Interviewer: What surface does this binder cover?

Designer: A patch made mostly of loops on a 2Fe-2S ferredoxin from Flavobacteriaceae, combining acidic side chains, a cysteine-bearing loop and a hydrophobic C-terminus. All structures and outcomes here are computed predictions, plausible but unverified by measurement.

Interviewer: The target sequence is: MIVNVIDLDNKIHALKYKRLEYPSLMELITNSYYSEIGECKGKGLCGTCIVEVIKGFEKQPISTQEKHTLKVHNATTKNRLACQIILDHKTNGAVFKEII

The starting minibinder, 93 residues long, is: SPAAIEALKNRMLEEARAAAAQGRTIFEITLSKKELEELGLGPGGPAADPEARAAFRRQLRELLYREQPMALRIRIDPDTARIIARFDPAFLQ

Computed backbone of the complex, before any changes:
């Protein structure tokens, strides 16, 4: 299965994964190419892993904690925390963009 | 130069605190030509080399973390000499 991630330099990365191989999109990214995404200290949910959902992503449940973090960072409805995106068969072919 | 990096660190802390006071989690700093040269980011320098930009961002994050532990993400725009940073206000306590 593959997802595409556009990094902060606008390079496109085709990232291969097996179902549930990684805890989330964030771990797939950090194990695939150099990215400063997810450099949180402490309890985990922070704005340093915000991505934009470009296409091909079916909605997943969004926790109250993730909604709060996204609101604090003035995020749009197209934004998700990469650490909260689960990679399975439904995410195959999805496209995400790292945003600052 | 170490003095230029220290000055940039202090500007970023001030900008982060000002942004947080306004309820924002992102800020931007535009560097002058002199500041670029003093930081080693001038024309033909690290701004054109992704690995050197990453090393500079890492150094800057380490300096900021030492004074104020916080989650921070930094982008350097080589075409406009801008530094754009997102921080998590929960760590500015």
């Amino acid at each position: 299965m593959i997802v595409n991630v556009i990094d902060l330099d606008n390079k496109i990365h085709a990232l291969k994964y097996k179902r549930l191989e990684y805890p989330s999109l964030m771990e797939l990214i950090t194990n695939s190419y150099y990215s400063e995404i997810g450099e949180c200290k402490g309890k985990g949910l922070c704005g340093t892993c915000i991505v934009e959902v470009i296409k091909g992503f079916e909605k997943q449940p969004i926790s109250t904690q993730e909604k709060h973090t996204l609101k604090v960072h003035n995020a749009t409805t197209k934004n998700r925390l990469a650490c909260q995106i689960i990679l399975d068969h439904k995410t195959n072919g999805a496209v995400f963009k790292e945003i600052i | 130069s170490p003095a230029a990096i220290e000055a940039l660190k202090n500007r970023m802390l001030e900008e982060a605190r000002a942004a947080a006071a306004q309820g924002r989690t992102i800020f931007e700093i535009t560097l002058s030509k002199k500041e670029l040269e003093e930081l080693g980011l001038g024309p033909g320098g690290p701004a054109a080399d992704p690995e050197a930009r990453a090393a500079f961002r890492r150094q800057l994050r380490e300096l900021l973390y030492r004074e104020q532990p916080m989650a921070l993400r930094i982008r350097i725009d080589p075409d406009t000499a801008r530094i754009i940073a997102r921080f998590d206000p929960a760590f500015l306590q």

Consider changing binder arginine 73 to lysine, aspartate 88 to asparagine and phenylalanine 91 to tyrosine. Does that raise, lower or preserve binding?

Designer: It roughly preserves predicted binding, so the start remains the working design. Lys73 loses arginine's salt bridge to target Glu98 but keeps backbone hydrogen bonds to target Thr48 and Ile99, adding one to Ile50. Binder Asn88 bonds to the backbone of target Leu45, while binder Tyr91 only grazes the surface. The gains may offset the loss.

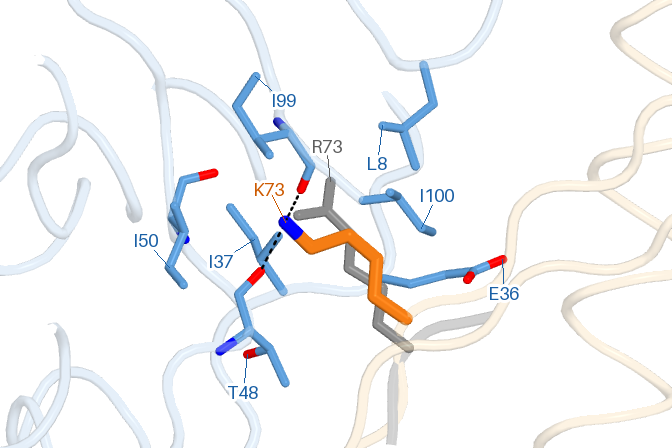
Arginine 73 to lysine, with the old side chain gray, the new one orange and target residues, including Thr48, Ile50 and Ile99, blue. Each close-up shows one of several predicted models, with close polar atoms joined by dashes; some don't hold up in repeat predictions, and the text doesn't count them.

Interviewer: Explain what arginine 53 to tyrosine, tyrosine 65 to asparagine and alanine 71 to glycine do.

Designer: They impair predicted binding. Originally, Arg53 pairs with target Asp9, Tyr65 rests against target Lys41, and Ala71 touches target Cys46. The variant has no reliable placement, so lost charge and packing are only a likely explanation.

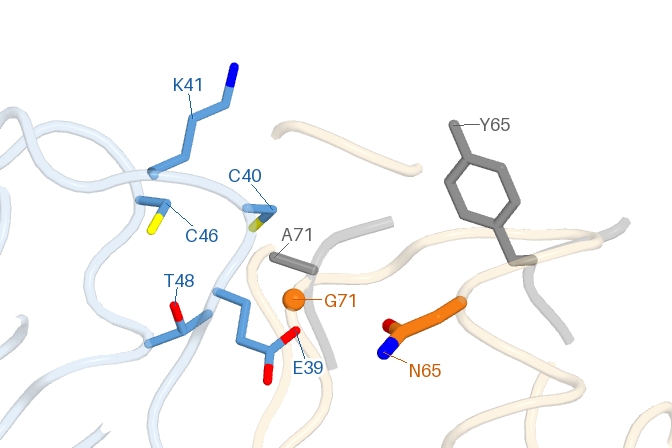
Alanine 71 to glycine and tyrosine 65 to asparagine, near target Lys41 and Cys46.

Interviewer: How should arginine 57 to tyrosine with arginine 75 to serine rank against the working design?

Designer: Far below it in predicted binding. Tyrosine cannot reproduce Arg57's salt bridge to target Glu36, whereas Arg75 only brushes target Leu8 and Ile100. With the variant's position uncertain, either substitution could be responsible.

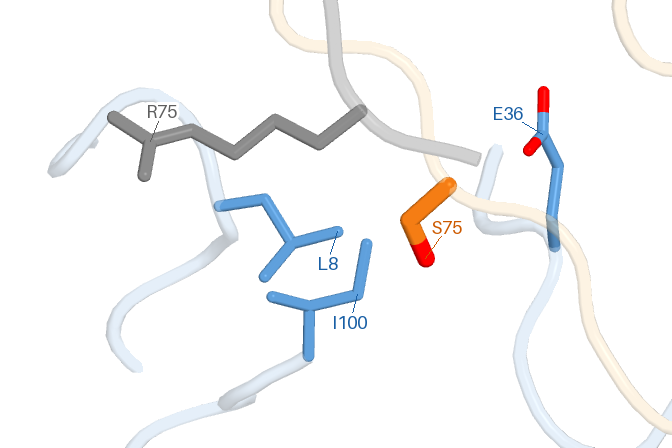
Arginine 75 to serine, overlaid on the earlier pose near target Leu8 and Ile100.

Interviewer: Consider alanine 71 to isoleucine with arginine 75 to glutamine. Does binding rise, fall or hold?

Designer: It is predicted to fall sharply, with no dependable docking. Branched isoleucine may fit poorly where alanine meets target Cys46. Arg75 is also replaced again, so it may matter more than its light contacts suggest.

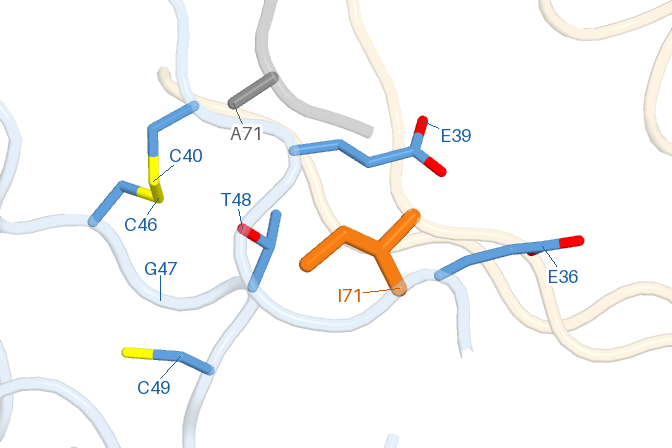
Alanine 71 to isoleucine, overlaid on the earlier pose near target Cys40 and Cys46.

Interviewer: What do arginine 73 to lysine and arginine 86 to methionine do?

Designer: They greatly impair modelled binding. On the binder's third strand, Arg86 hydrogen-bonds to target His73 and the backbone of Ile100, which methionine's side chain cannot mimic. Since Lys73 is tolerated in another combination, suspicion falls on Met86.

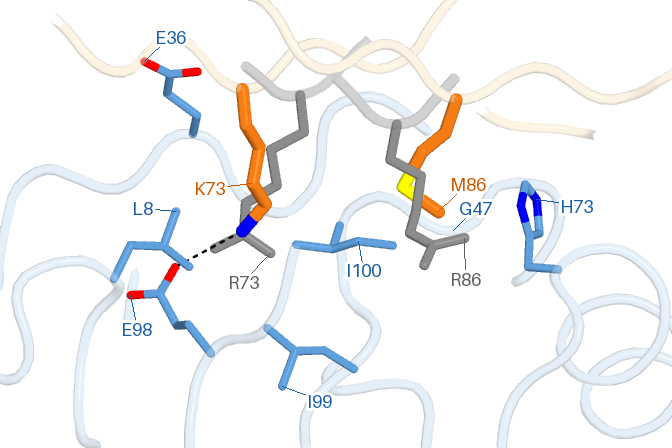
Arginine 73 to lysine and arginine 86 to methionine, near target His73, Glu98 and Ile100.

Interviewer: Where does alanine 71 to proline with phenylalanine 91 to glutamine rank?

Designer: Above the working design in predicted binding, and both substitutions carry forward. Both sit in binder loops. Pro71 keeps the contact with target Cys46 and adds Thr48, while Gln91 meets target Lys43, where phenylalanine has no lasting partner. Proline may also steady its loop. Binder Arg73 gains contact with target Glu36 but loses its hydrogen bond to Thr48.

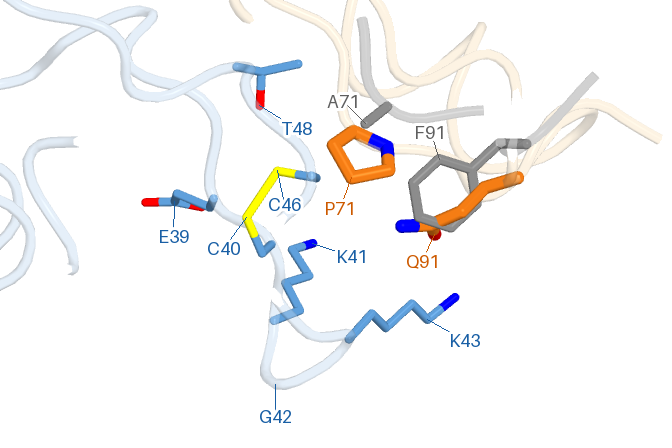
Alanine 71 to proline and phenylalanine 91 to glutamine, near target Lys43, Cys46 and Thr48.

Interviewer: Consider tyrosine 65 to phenylalanine with phenylalanine 87 to lysine. What happens to binding?

Designer: It drops steeply in the prediction. Tyr65, which lies against target Lys41, loses only its hydroxyl. Phe87 scarcely reaches the target, but a charge there could disturb the binder's third strand. No clear complex emerges to separate these possibilities.

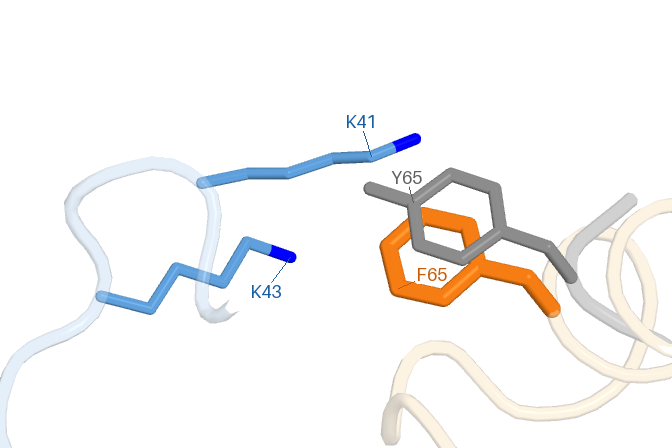
Tyrosine 65 to phenylalanine, overlaid on the earlier pose near target Lys41 and Lys43.

Interviewer: Explain the effect of arginine 61 to glycine with isoleucine 84 to glutamate.

Designer: Predicted binding suffers badly. Glycine removes Arg61's salt bridge to target Glu39 and may loosen the binder's third helix. Glutamate puts a charge where Ile84 meets hydrophobic target Ile100. Either could be costly.

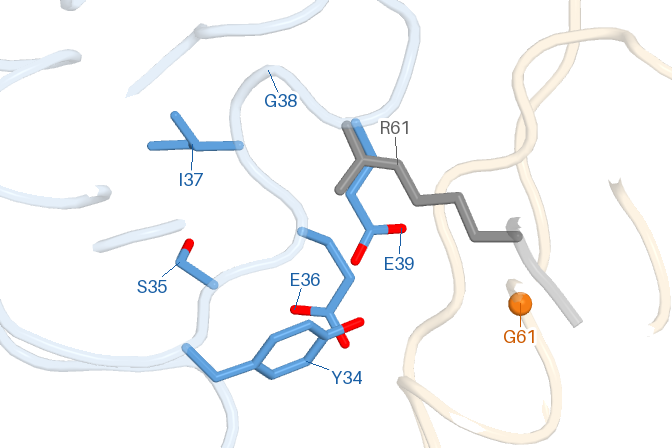
Arginine 61 to glycine, near target Glu36 and Glu39.

Interviewer: How does a design with serine 1 to glycine, alanine 54 to glutamine, arginine 57 to methionine and leucine 72 to isoleucine rank?

Designer: Higher in predicted binding, and it becomes the working design. Gln54 keeps the contact with target Tyr34. Met57 still lies against target Glu36 without arginine's salt bridges, so that charge appears dispensable. Binder Gly1 and Ile72 make little or no contact. Meanwhile, binder Arg75 replaces Arg53 as the partner of target Asp9. No single substitution can take the credit.

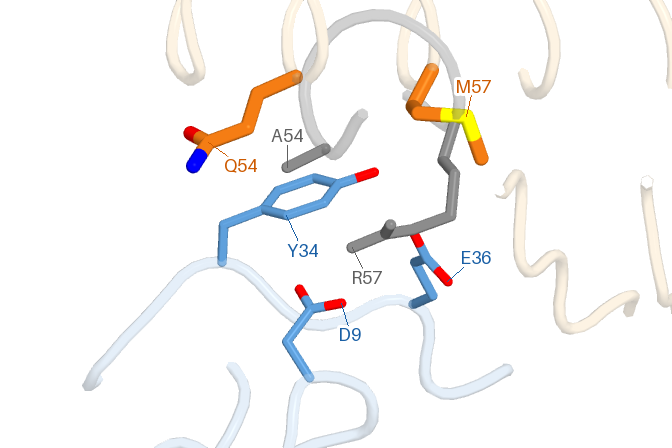
Arginine 57 to methionine and alanine 54 to glutamine, near target Asp9, Tyr34 and Glu36.

Interviewer: Consider isoleucine 26 to tyrosine, tyrosine 65 to tryptophan, arginine 73 to glutamate and arginine 86 to isoleucine. Does binding change?

Designer: It is expected to fall greatly. Glu73 reverses the charge facing target Glu98, and Ile86 gives up arginine's hydrogen bonds to target His73 and Ile100. Both are plausible causes, though the larger aromatic rings may contribute.

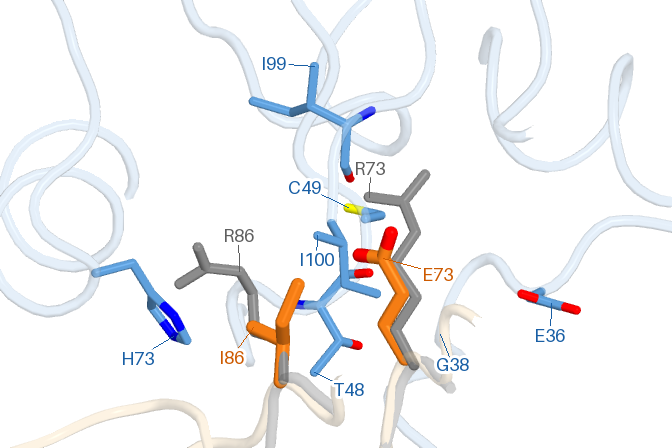
Arginine 73 to glutamate and arginine 86 to isoleucine, overlaid on the earlier pose near target His73 and Ile100.

Interviewer: What do proline 71 to glutamine, arginine 73 to asparagine, isoleucine 74 to threonine and glutamine 91 to phenylalanine do?

Designer: They severely impair computed binding. The binder loses the proline nestled against target Cys40 and Cys46, the glutamine beside target Lys43, and the charge paired with target Glu98. Thr74 alters the binder's second strand too, so blame cannot be assigned.

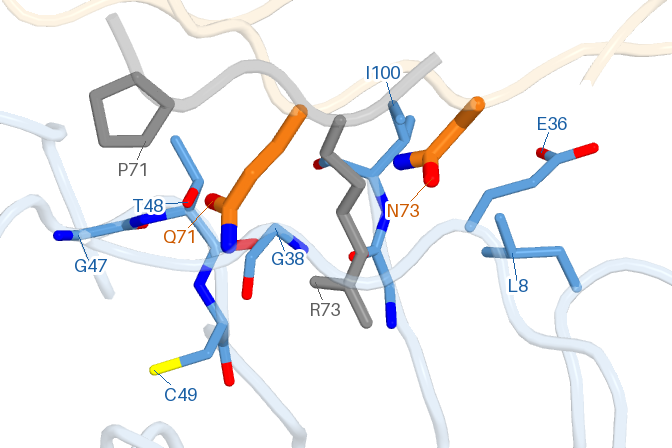
Arginine 73 to asparagine and proline 71 to glutamine, overlaid on the earlier pose near target Thr48 and Ile99.

Interviewer: Where would you rank isoleucine 5 to glutamate, glutamate 62 to aspartate and alanine 90 to proline?

Designer: Above the working design in predicted binding, so all three are kept. None of these positions consistently touches the target before or after, and the contacts don't explain the gain. Elsewhere, binder Pro71 trades target Glu39 for Lys43. Binder Arg73 gains contact with target Leu8 and a hydrogen bond to Ser35, losing those to Ile50 and Ile99.

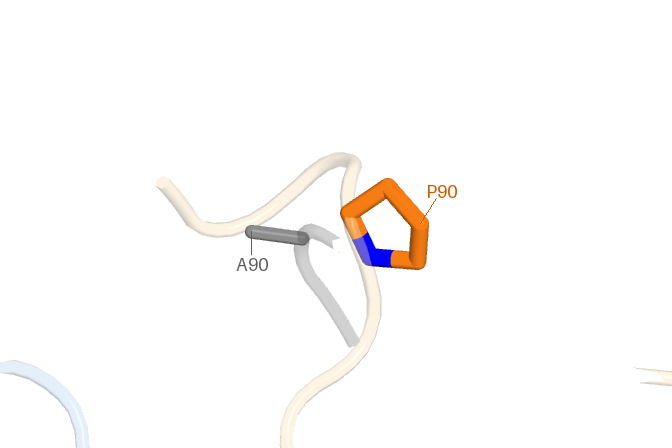
Alanine 90 to proline, with no target residue near enough to draw.

Interviewer: Consider glutamine 54 to valine, methionine 57 to asparagine and arginine 61 to asparagine. Is binding raised, lowered or preserved?

Designer: Greatly lowered, by prediction. All three lie on the binder's third helix, facing target Tyr34 and Glu36. Asn61 cannot replace arginine's salt bridges to target Glu36 and Glu39, and both valine and asparagine tend to suit helices poorly.

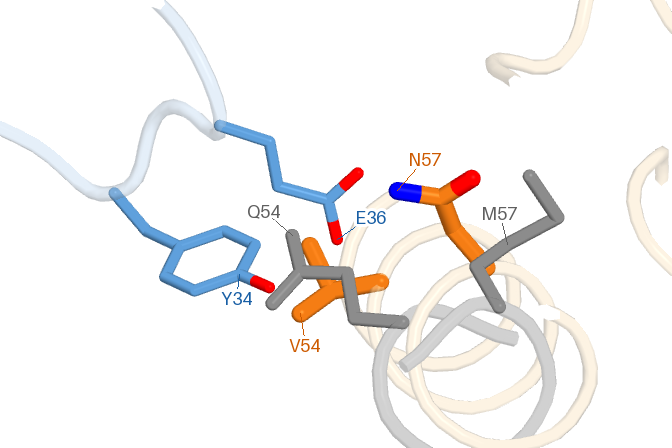
Glutamine 54 to valine and methionine 57 to asparagine, overlaid on the earlier pose near target Tyr34 and Glu36.

Interviewer: Explain what leucine 36 to methionine with arginine 75 to alanine does.

Designer: It strongly impairs predicted binding. Arg75 now pairs with target Asp9, bonds to the backbone of Leu8 and leans on Ile100. Alanine lacks that reach and charge, making it the likelier cause, although binder Leu36, with no stable target contact, could matter for folding.

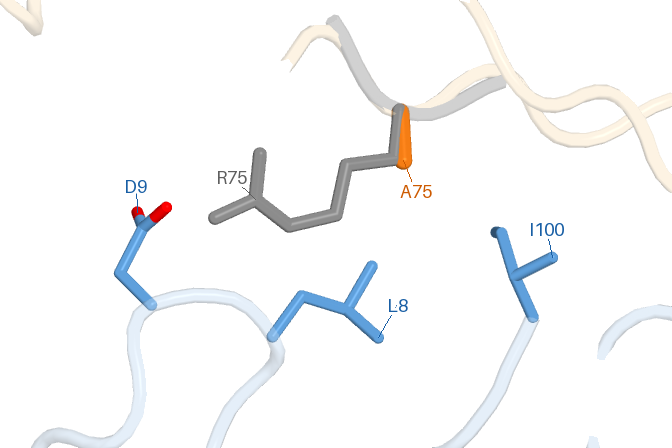
Arginine 75 to alanine, overlaid on the earlier pose near target Leu8, Asp9 and Ile100.

Interviewer: How do arginine 58 to lysine, arginine 61 to lysine, arginine 73 to histidine and aspartate 88 to asparagine rank together?

Designer: Far below the working design in modelled binding. The lysines keep their charge but may miss arginine's bonding geometry at target Tyr34, Glu36 and Glu39. Short, mostly neutral histidine is a poor partner for target Glu98. Binder Asp88 now bonds to target Gly47 and His73, so replacing it may also cost something.

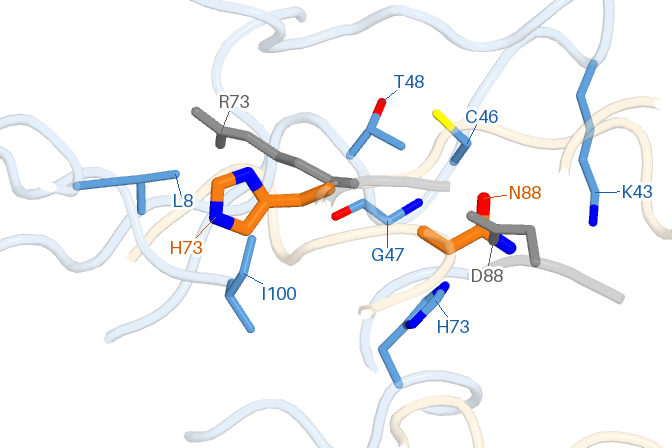
Arginine 73 to histidine and aspartate 88 to asparagine, overlaid on the earlier pose near target Gly47, Thr48 and His73.

Interviewer: Consider arginine 61 to glycine, isoleucine 72 to phenylalanine and arginine 73 to glutamine. How does binding respond?

Designer: It falls heavily in the prediction. Target Glu36, Glu39 and Glu98 lose their positive partners, which may be explanation enough. Binder Ile72 only skims target Thr48, and the effect of a ring there is unresolved.

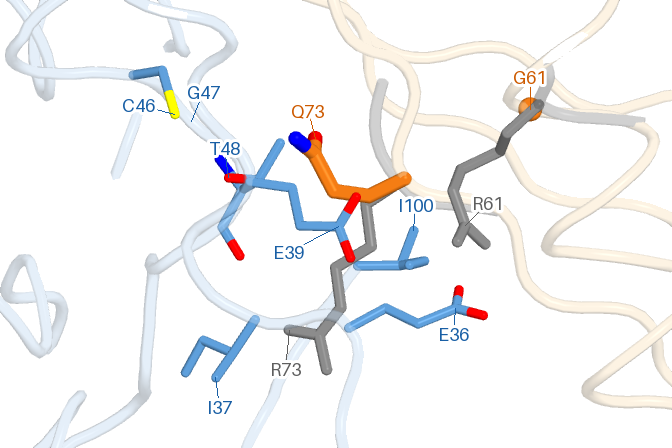
Arginine 73 to glutamine and arginine 61 to glycine, overlaid on the earlier pose near target Glu36, Glu39 and Thr48.

Interviewer: What do arginine 58 to lysine, arginine 73 to isoleucine and aspartate 88 to serine do?

Designer: They greatly weaken expected binding. Isoleucine is hydrophobic, like target Leu8 and Ile37 nearby, but cannot supply Arg73's polar bonds to target Ser35 and Glu98. The shorter Lys58 and Ser88 may also miss hydrogen bonds to target Tyr34 and His73, respectively.

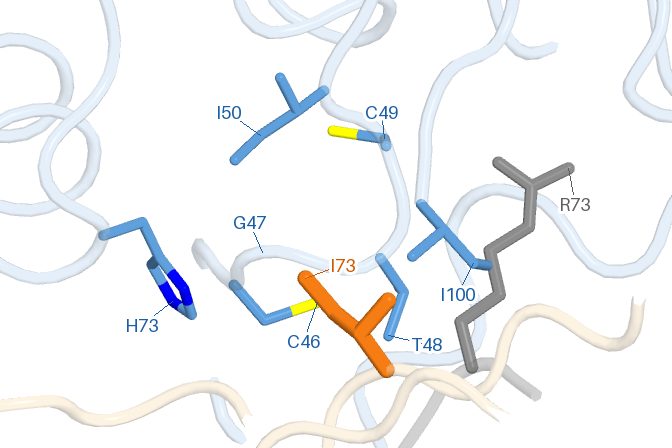
Arginine 73 to isoleucine, overlaid on the earlier pose near target Thr48 and Ile100.

Interviewer: How should threonine 25 to glutamate, glutamine 54 to arginine, tyrosine 65 to lysine and aspartate 88 to serine be ranked?

Designer: Far below the working design in predicted binding. Thr25 fits against target Val72 and bonds to His73, where glutamate may be too long. Lys65 could repel target Lys41, and the other substitutions may disturb contacts with target Tyr34 and Gly47.

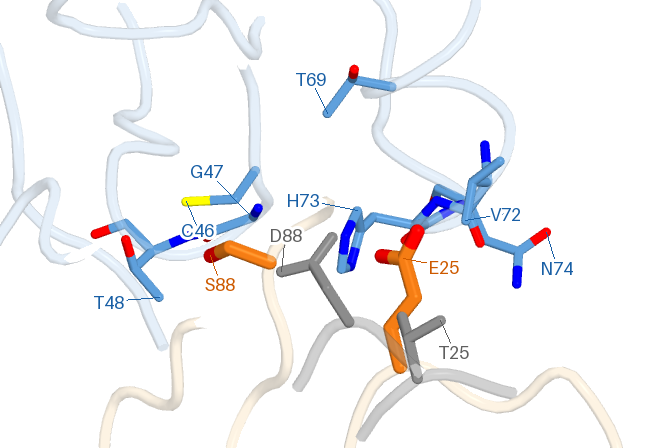
Aspartate 88 to serine and threonine 25 to glutamate, overlaid on the earlier pose near target Gly47, Val72 and His73.

Interviewer: Consider arginine 61 to threonine, proline 71 to isoleucine and arginine 75 to glutamine. Does binding rise, fall or hold?

Designer: It is predicted to fall sharply. The binder gives up salt bridges to target Asp9, Glu36 and Glu39, along with proline's fit against target Cys40 and Cys46. Without a trustworthy complex, their shares remain unknown.

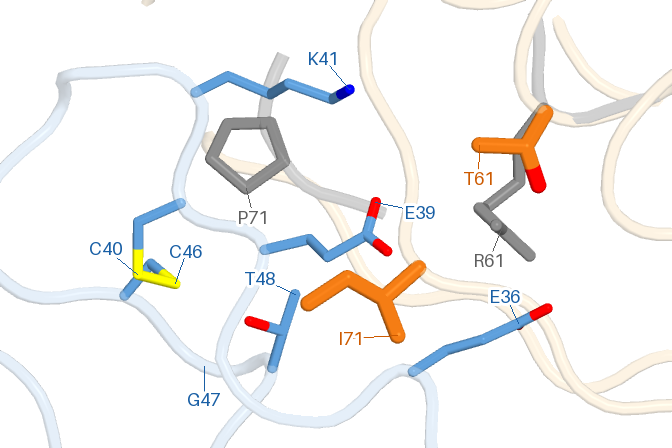
Proline 71 to isoleucine and arginine 61 to threonine, overlaid on the earlier pose near target Glu36, Glu39 and Cys46.

Interviewer: Which design is best overall?

Designer: The working design carrying Gly1, Glu5, Gln54, Met57, Asp62, Pro71, Ile72, Pro90 and Gln91. It ranks far above the start in predicted binding, and its interface is modelled with confidence.

Its sequence is: GPAAEEALKNRMLEEARAAAAQGRTIFEITLSKKELEELGLGPGGPAADPEARQAFMRQLRDLLYREQPMPIRIRIDPDTARIIARFDPPQLQ

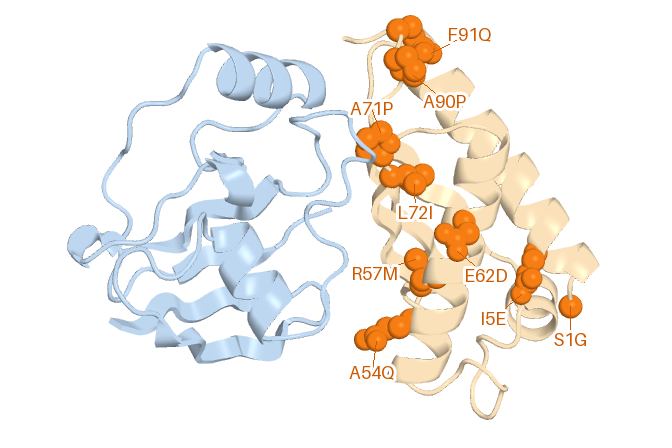
The final complex, with the target pale blue, the binder pale orange and side chains that differ from the start as orange spheres.

Interviewer: What does this target want from a binder?

Designer: The predictions favor arginines that combine reach, packing and polar bonds: binder Arg61 for target Glu36 and Glu39, binder Arg73 for target Glu98 and nearby hydrophobic residues, binder Arg75 for target Leu8 and Asp9, and binder Arg86 for target His73 and Ile100. Lysine at 73 is tolerated in one combination, and position 57 needs no charge.

Around these, they favor binder Pro71 and Asp88 against the cysteine-bearing loop, hydrophobic Ile26 and Ile84 against target Ile100, and small, polar Thr25 beside target His73. Binder Gln54 and Arg58 meet target Tyr34, and binder Tyr65 lies against target Lys41.

Because the substitutions come in groups, these preferences are inferences. The predictions argue against removing the key arginines, putting glycine or isoleucine at binder position 71, or placing a charge against a like charge or a hydrophobic contact.